# A helical minibinder for a Halobacteriales transcriptional regulator

The binding site on this predicted transcriptional regulator from Halobacteriales poses a mixed chemical problem. Its helices present aliphatic, aromatic and sulfur-containing side chains, with acidic and basic groups close by. A binder has to cover the nonpolar surface while leaving those charges either paired or in water.

Target sequence: MNDPDPQRFRSLMLADEPGFEDVLTCVFSIQPHESRTYLALLERPNSTTEELARTTGRDRSNVSRSLATLREKGLASRRRHLLDGGGHVYRHEPTPLSEAKALMHRTLDEWCAYVHGRIDEFGE

Starting sequence of the 85-residue binder: PSKRASRILLKLAAAFRLFLPFESGENVNEGVDFLFEVAEEDDDEEEEVNAHLLAFAEAIKSGNKEKALEALVSLMDIYKEEENQ

In silico complex, binder last:
């Protein structure tokens, strides 16, 4: 949450018609490509990193890092799946959209509570 | 959230994120300059929101924590009103 540079959101703040991707980016304090990865995962649950890389047009290592951020923020989880020929692969599940929206509402409530608390402390 | 509510939320998020390092004593000049640029855009639909964003940026630049908090509350109130429509 402590990201002091609003210029990283410059294109979003200047956009005429911000969408849900932009709201995710701002509320969860993630990158636009990470929000796109979450939305891609919502469309294709149970995806591997490689499948998401194809879907989003990004290389695998960048998508892997995006998925780690999404897991840290509570927007994704992963399960290990054994392959028929041995070895394993991770498949990723998105946090359901309704739950992600609840997290966003909670975050906004925390922002409001913080500000009101700071106002209440003023002059003491 | 509606398209207008999303625009307001983005400005609120930027202001809130700048307020935290401002309170901790970090240098926020680049962020303040950017908020001035955003708030000064000629957009009749966003006149009220941009006025509060400008007041916030001016408060941060002058070190006025109370006025910065008042501007944040105003932005939050406008967002909540818009979200309920």
């Amino acid at each position: 949450m402590n990201d002091p540079d609003p210029q990283r959101f410059r294109s979003l703040m200047l956009a005429d018609e911000p969408g849900f991707e932009d709201v995710l980016t701002c509320v969860f304090s993630i990158q636009p490509h990470e929000s796109r990865t979450y939305l891609a995962l919502l469309e294709r649950p149970n995806s591997t990193t490689e499948e998401l890389a194809r879907t989003t047009g990004r290389d695998r290592s960048n998508v892997s890092r995006s998925l780690a951020t999404l897991r840290e923020k509570g927007l994704a989880s992963r399960r290990r799946h054994l392959l028929d020929g041995g070895g394993h692969v991770y498949r990723h599940e998105p946090t359901p959209l309704s739950e992600a929206k609840a997290l966003m509402h909670r975050t906004l409530d925390e922002w409001c509570a913080y500000v009101h608390g700071r106002i209440d402390e003023f002059g003491e | 959230p509606s398209k207008r509510a999303s625009r307001i939320l983005l400005k609120l998020a930027a202001a809130f994120r700048l307020f935290l390092p401002f309170e901790s004593g970090e240098n926020v000049n680049e962020g303040v300059d950017f908020l001035f640029e955003v708030a000064e855009e000629d957009d009749d639909e966003e006149e009220e929101v941009n006025a509060h964003l400008l007041a916030f940026a001016e408060a941060i630049k002058s070190g006025n924590k109370e006025k910065a908090l008042e501007a944040l509350v105003s932005l939050m109130d406008i967002y909540k009103e818009e979200e309920n429509q």

Binder helices 1, 2 and 4 meet the target. Each design makes one change to the running best and is compared with it. All structures and effects on binding described here are calculated, and none is measured.

## Helix 1 along the nonpolar surface

The first design changes F16Y in binder helix 1, where the phenylalanine rests against target W111, Y114 and V115. The change is predicted to destabilize the complex, and the starting design remains the running best. The tyrosine variant cannot be placed reliably on the target, so its contacts are unknown. The added hydroxyl may crowd the site or lose its water without finding a partner.

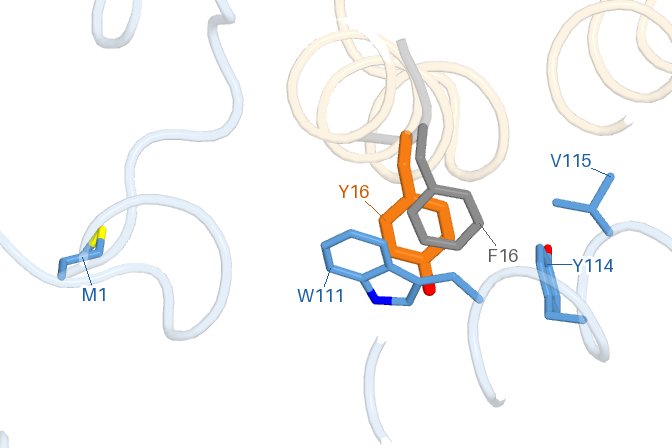
Binder change F16Y beside target M1, W111, Y114 and V115, with the old side chain in gray, the new one in orange and target residues in blue. Dashes in these pictures mark polar contacts in a single prediction; the text goes by what most predictions agree on, which may be fewer bonds.

Two residues along, L18E replaces a binder leucine that only grazes target P6. The prediction is a less stable complex, and the change is dropped. Here too the binding arrangement is uncertain. So light an original contact does not explain the loss, although added negative charge might be unwelcome near the target's acidic N-terminal segment.

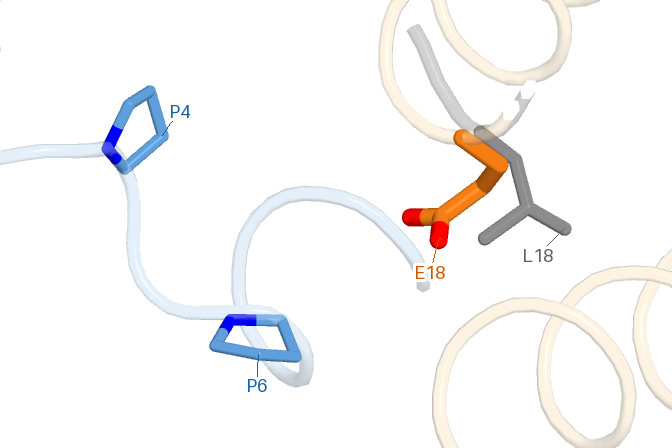
Binder change L18E with target P4 and P6.

Binder L10 lies against target P18, D22 and C26, and the next design changes it to its isomer, L10I. This is predicted to stabilize the complex greatly, and it becomes the running best. Isoleucine keeps P18 and C26, leaves the acidic D22 and reaches target L12 and M13. Elsewhere, binder A14 meets target F9, binder L35 meets target M13, and binder R17 gains a hydrogen bond to the backbone of target V27. Branching nearer the backbone probably fits this nonpolar patch better and lets the neighboring residues settle against the target.

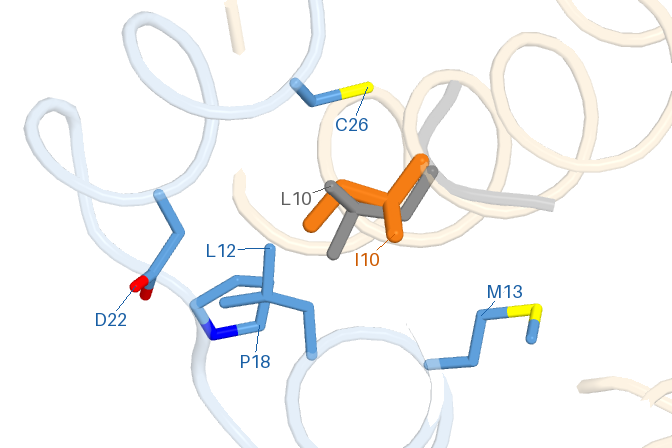
Binder change L10I among target L12, M13, P18, D22 and C26.

In the new running best, binder F16 touches target M1 as well as W111, Y114 and V115. The design F16P is predicted to destabilize the complex severely and is not kept. No dependable binding geometry emerges. Proline removes the aromatic ring and cannot donate a backbone hydrogen bond, so it likely disturbs both the packing and helix 1 itself.

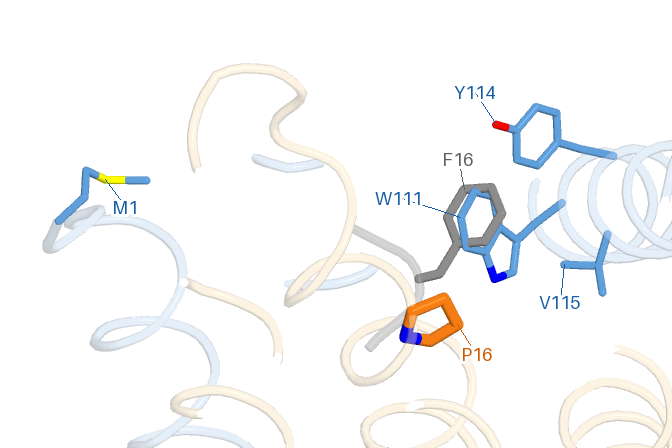
Binder change F16P near target M1, W111, Y114 and V115.

F16I swaps the same binder ring, with the same target neighbors, for a branched aliphatic side chain. The modelled complex is destabilized, so phenylalanine stays. Isoleucine reaches only W111, and binder R17, L18 and E30 lose contacts with target P4, P6 and Q7, respectively. Taken together, the substitutions suggest that this site needs the reach and flat shape of a ring, without a polar tip.

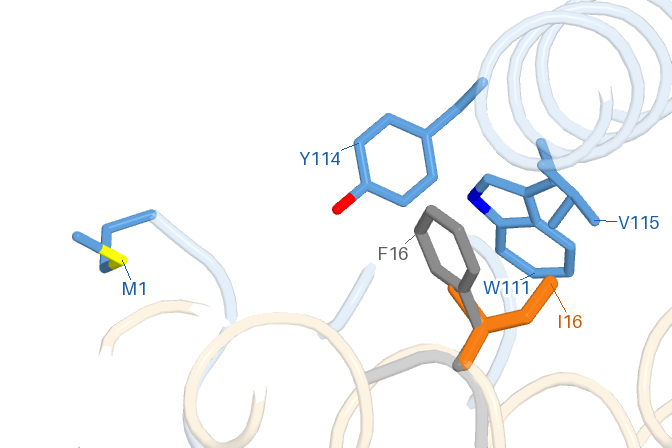
Binder change F16I alongside target M1, W111, Y114 and V115.

## Helices 4 and 1 around the target's C-terminal helix

In binder helix 4, E66L replaces a glutamate that leans on target F122. Leucine is predicted to stabilize the complex, and this design, which also carries I10, becomes the running best. The F122 contact persists, while binder R17, L18 and E30 lose contacts with target F9, P6 and Q7. The benefit probably comes from a better chemical match, since leucine can cover an aromatic ring without the cost of partly drying a carboxylate.

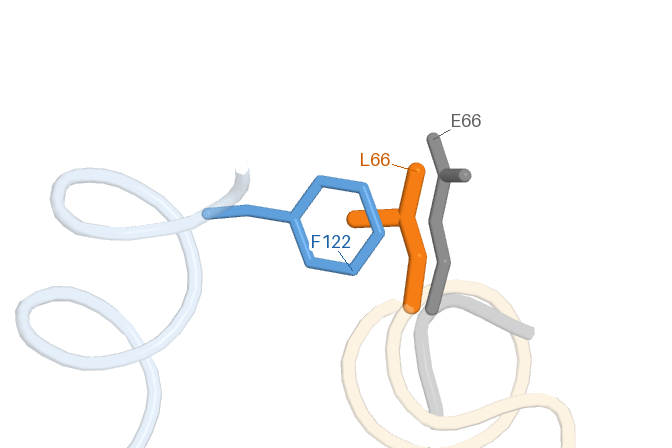
Binder change E66L next to target F122.

Farther along that helix, binder M76 contacts target W111, C112 and V115. With M76F, predicted stability is essentially unchanged, and methionine is retained. The phenylalanine touches W111 and C112 but not V115. A rigid ring appears to cover this nonpolar surface about as well as a flexible thioether does.

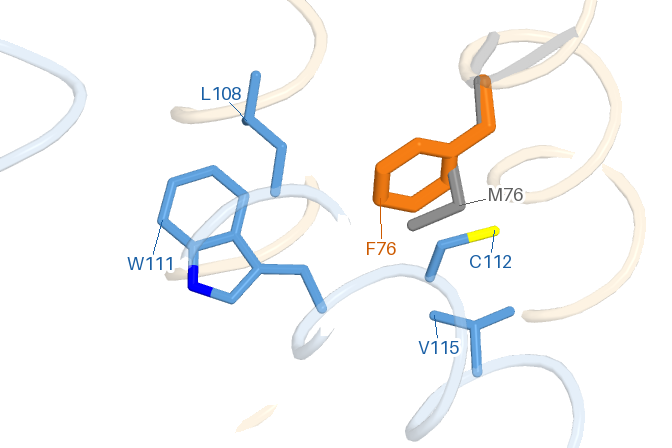
Binder change M76F with target L108, W111, C112 and V115.

Back in helix 1, L9Q alters a binder leucine seated against target V27 and L108. The calculation has this change destabilizing the complex, and it is discarded. Glutamine keeps both neighbors and adds target V23, while binder R17 regains target F9. More contact is not enough here, probably because the amide sits among hydrocarbon side chains that cannot replace its hydrogen bonds to water.

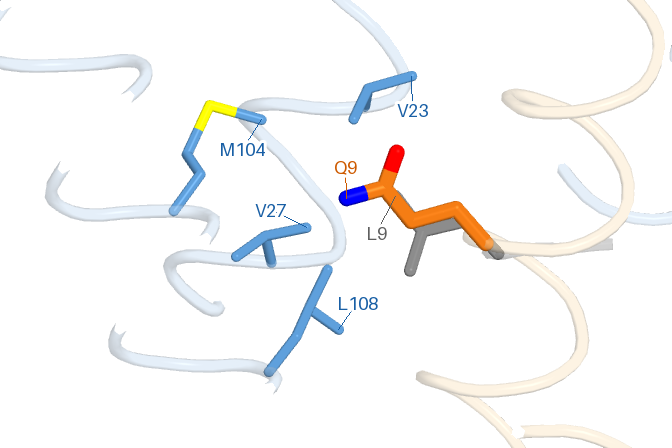
Binder change L9Q among target V23, V27, M104 and L108.

M76N puts a short amide in place of the binder methionine that spans target W111, C112 and V115. A large destabilization of the complex is predicted, and the running best stands. Asparagine touches only C112. Because phenylalanine is tolerated here, the position seems to require nonpolar bulk that reaches W111 more than any one shape.

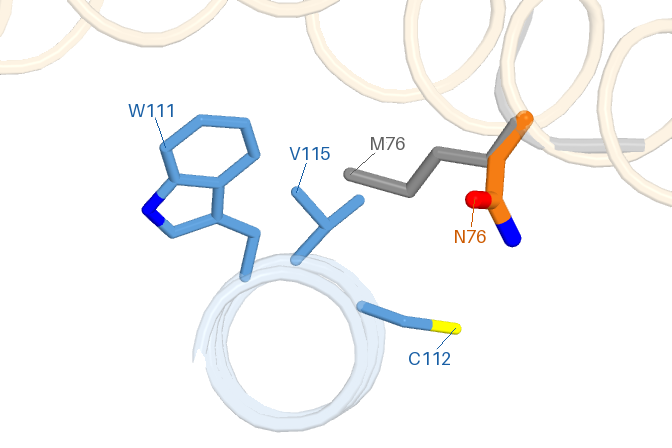
Binder change M76N facing target W111, C112 and V115.

## Side chains near the target's polar groups

Binder R17 hydrogen-bonds to the backbone of target C26 and V27 and lies against S29 and W111. The change R17Q leaves the predicted stability about where it was and is not carried forward. Glutamine keeps the bond to C26, forms another with S29 and touches target F9, while binder E23 loses its packing against target R118. One set of hydrogen bonds apparently substitutes for the other, which suggests that a positive charge is not essential here.

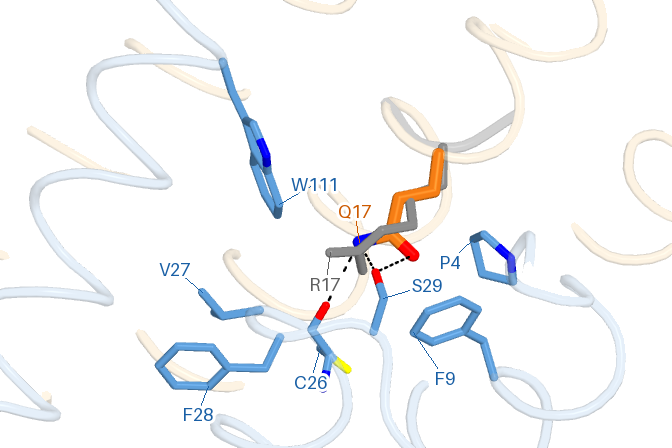
Binder change R17Q with target P4, F9, C26, V27, F28, S29 and W111.

In helix 4, binder L69 nestles against target V115, R118 and I119. The design L69Q is predicted to destabilize the complex strongly, so leucine remains. Glutamine still meets R118 and I119 but loses V115, and binder K65 no longer lies close to R118. Leucine likely suits this spot because it covers both the aliphatic residues and the hydrocarbon stem of the arginine, a job an amide does poorly.

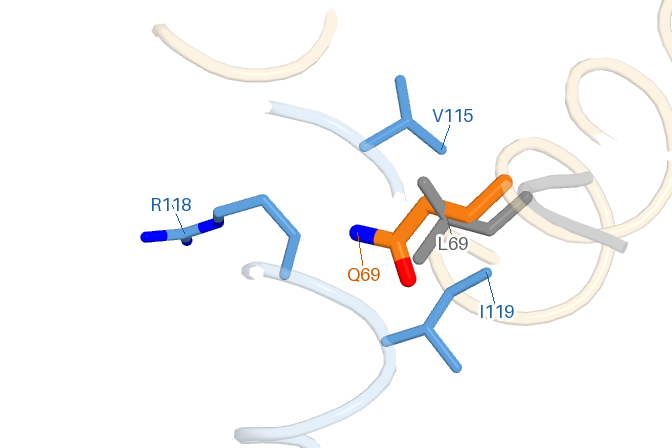
Binder change L69Q against target V115, R118 and I119.

One turn away, K65N replaces the binder lysine whose positive charge sits near that of target R118. The computed complex is sharply destabilized, and the change is set aside. Asparagine makes only marginal contact with R118, binder M76 loses target W111, and binder R17 gains target F9. These shifts do not readily explain so large a loss, especially as an apparent repulsion is removed. Asparagine's weaker tendency to form helices may contribute.

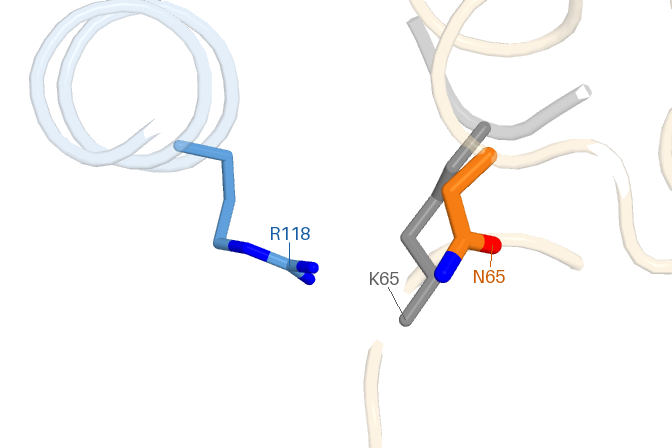
Binder change K65N close to target R118.

## The target's N-terminal region

Binder P21, in helix 1, has no lasting contact with the target. Introducing P21F makes no appreciable difference to predicted stability, and proline is kept. The ring meets target P4, D5 and P6, and binder R17, L18 and E30 pick up contacts with target F9, P6 and Q7. However, binder E23 loses packing against target R118 and binder F34 loses target P6. The gains and losses may cancel, or this edge of the site may contribute little.

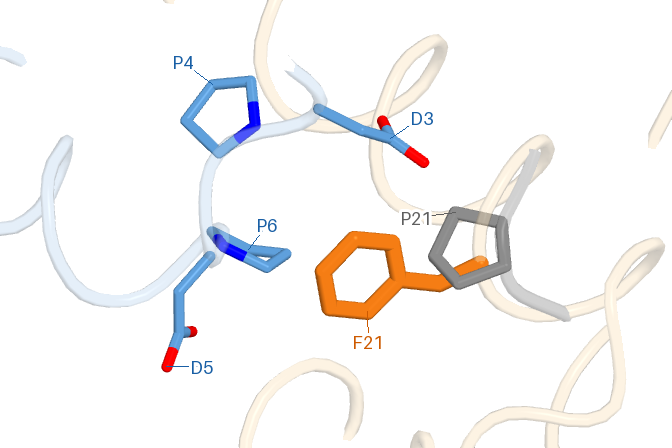
Binder change P21F beside target D3, P4, D5 and P6.

In helix 2, F34V shrinks a binder side chain that rests on target P6, Q7 and R10. The smaller residue is predicted to stabilize the complex, and it joins I10 and L66 in the running best. Valine keeps P6 and R10 but gives up Q7. Binder E30 now touches P6, binder V38 touches R10, and binder E41 forms a salt bridge with R10. Removing the ring probably lets helix 2 fit more closely around this target arginine.

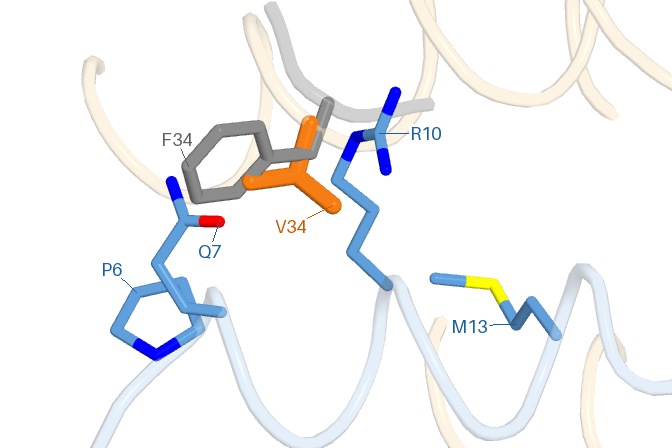
Binder change F34V with target P6, Q7, R10 and M13.

## Positions at the margins of the interface

D44E lengthens an acidic binder loop residue that makes no consistent contact with the target. The complex is predicted to be neither stabilized nor destabilized, and the change is not adopted. Glutamate also stays clear of the target, so the same charge presumably remains in much the same surroundings.

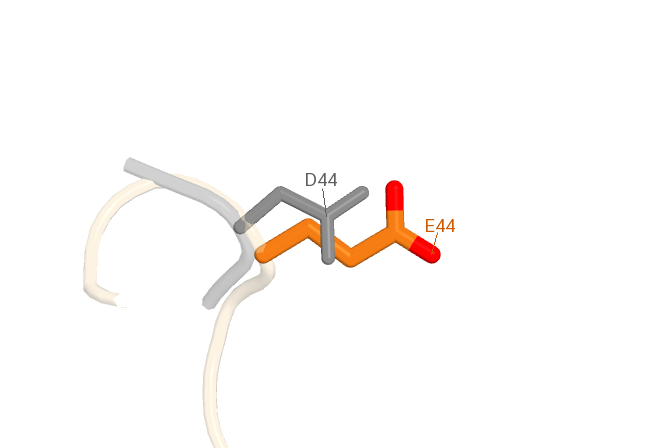
Binder change D44E, with no target residue near enough to be drawn.

The design L12V shortens a binder leucine in helix 1 that likewise lacks a regular target partner. Predicted stability holds level, and the running best keeps leucine. Valine does touch target W111, but that contact may be too small to matter or may be offset by valine's lower helix propensity.

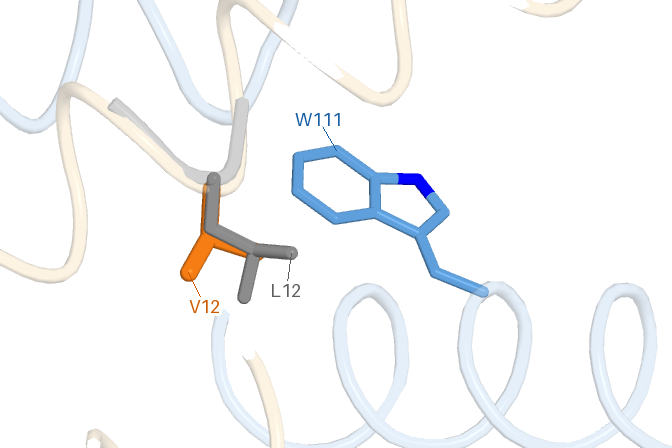
Binder change L12V near target W111.

## The overall best design

The best design combines L10I, E66L and F34V. Its interface is modelled with confidence, and its complex is predicted to be far more stable than that of the starting design.

Final sequence: PSKRASRILIKLAAAFRLFLPFESGENVNEGVDVLFEVAEEDDDEEEEVNAHLLAFAEAIKSGNKLKALEALVSLMDIYKEEENQ

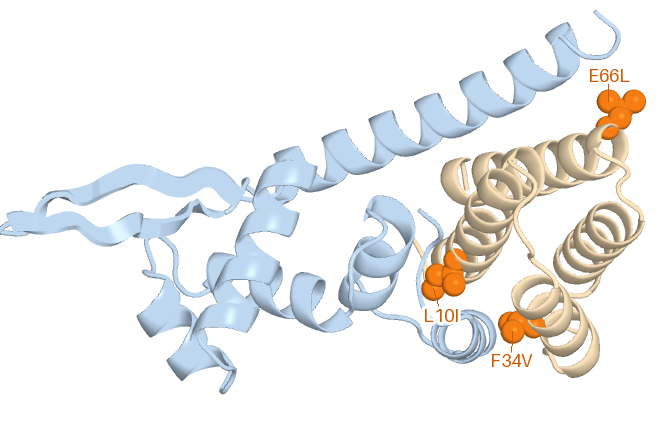
The whole final complex, with the target in pale blue, the binder in pale orange and the side chains that differ from the start as orange spheres.

## What the target wants from a binder

The predictions favor well-fitted nonpolar side chains along binder helices 1 and 4. In helix 1, these are leucine at position 9 against target V27 and L108, isoleucine at 10 against target L12, M13, P18 and C26, and phenylalanine at 16 against target W111, Y114 and V115. In helix 4, they are leucine at 66 on target F122, leucine at 69 on target V115, R118 and I119, and methionine or phenylalanine at 76 on target W111 and C112.

Polar groups supplement this packing. Either arginine or glutamine at binder position 17 can hydrogen-bond to the backbone of target C26. The compact valine is favored over phenylalanine at 34, where nearby binder E37 and E41 pair with target R10. Binder E23 pairs with target R118, although that position is untested. The changes tried at 12, 21 and 44 bring no predicted benefit.

The predictions argue against amides at binder positions 9, 69 and 76, glutamate at 18 or 66, and tyrosine, isoleucine or proline at 16. They also favor lysine over asparagine at 65 despite the like charge nearby. Across this site, they favor matching shape and polarity over simply adding contacts.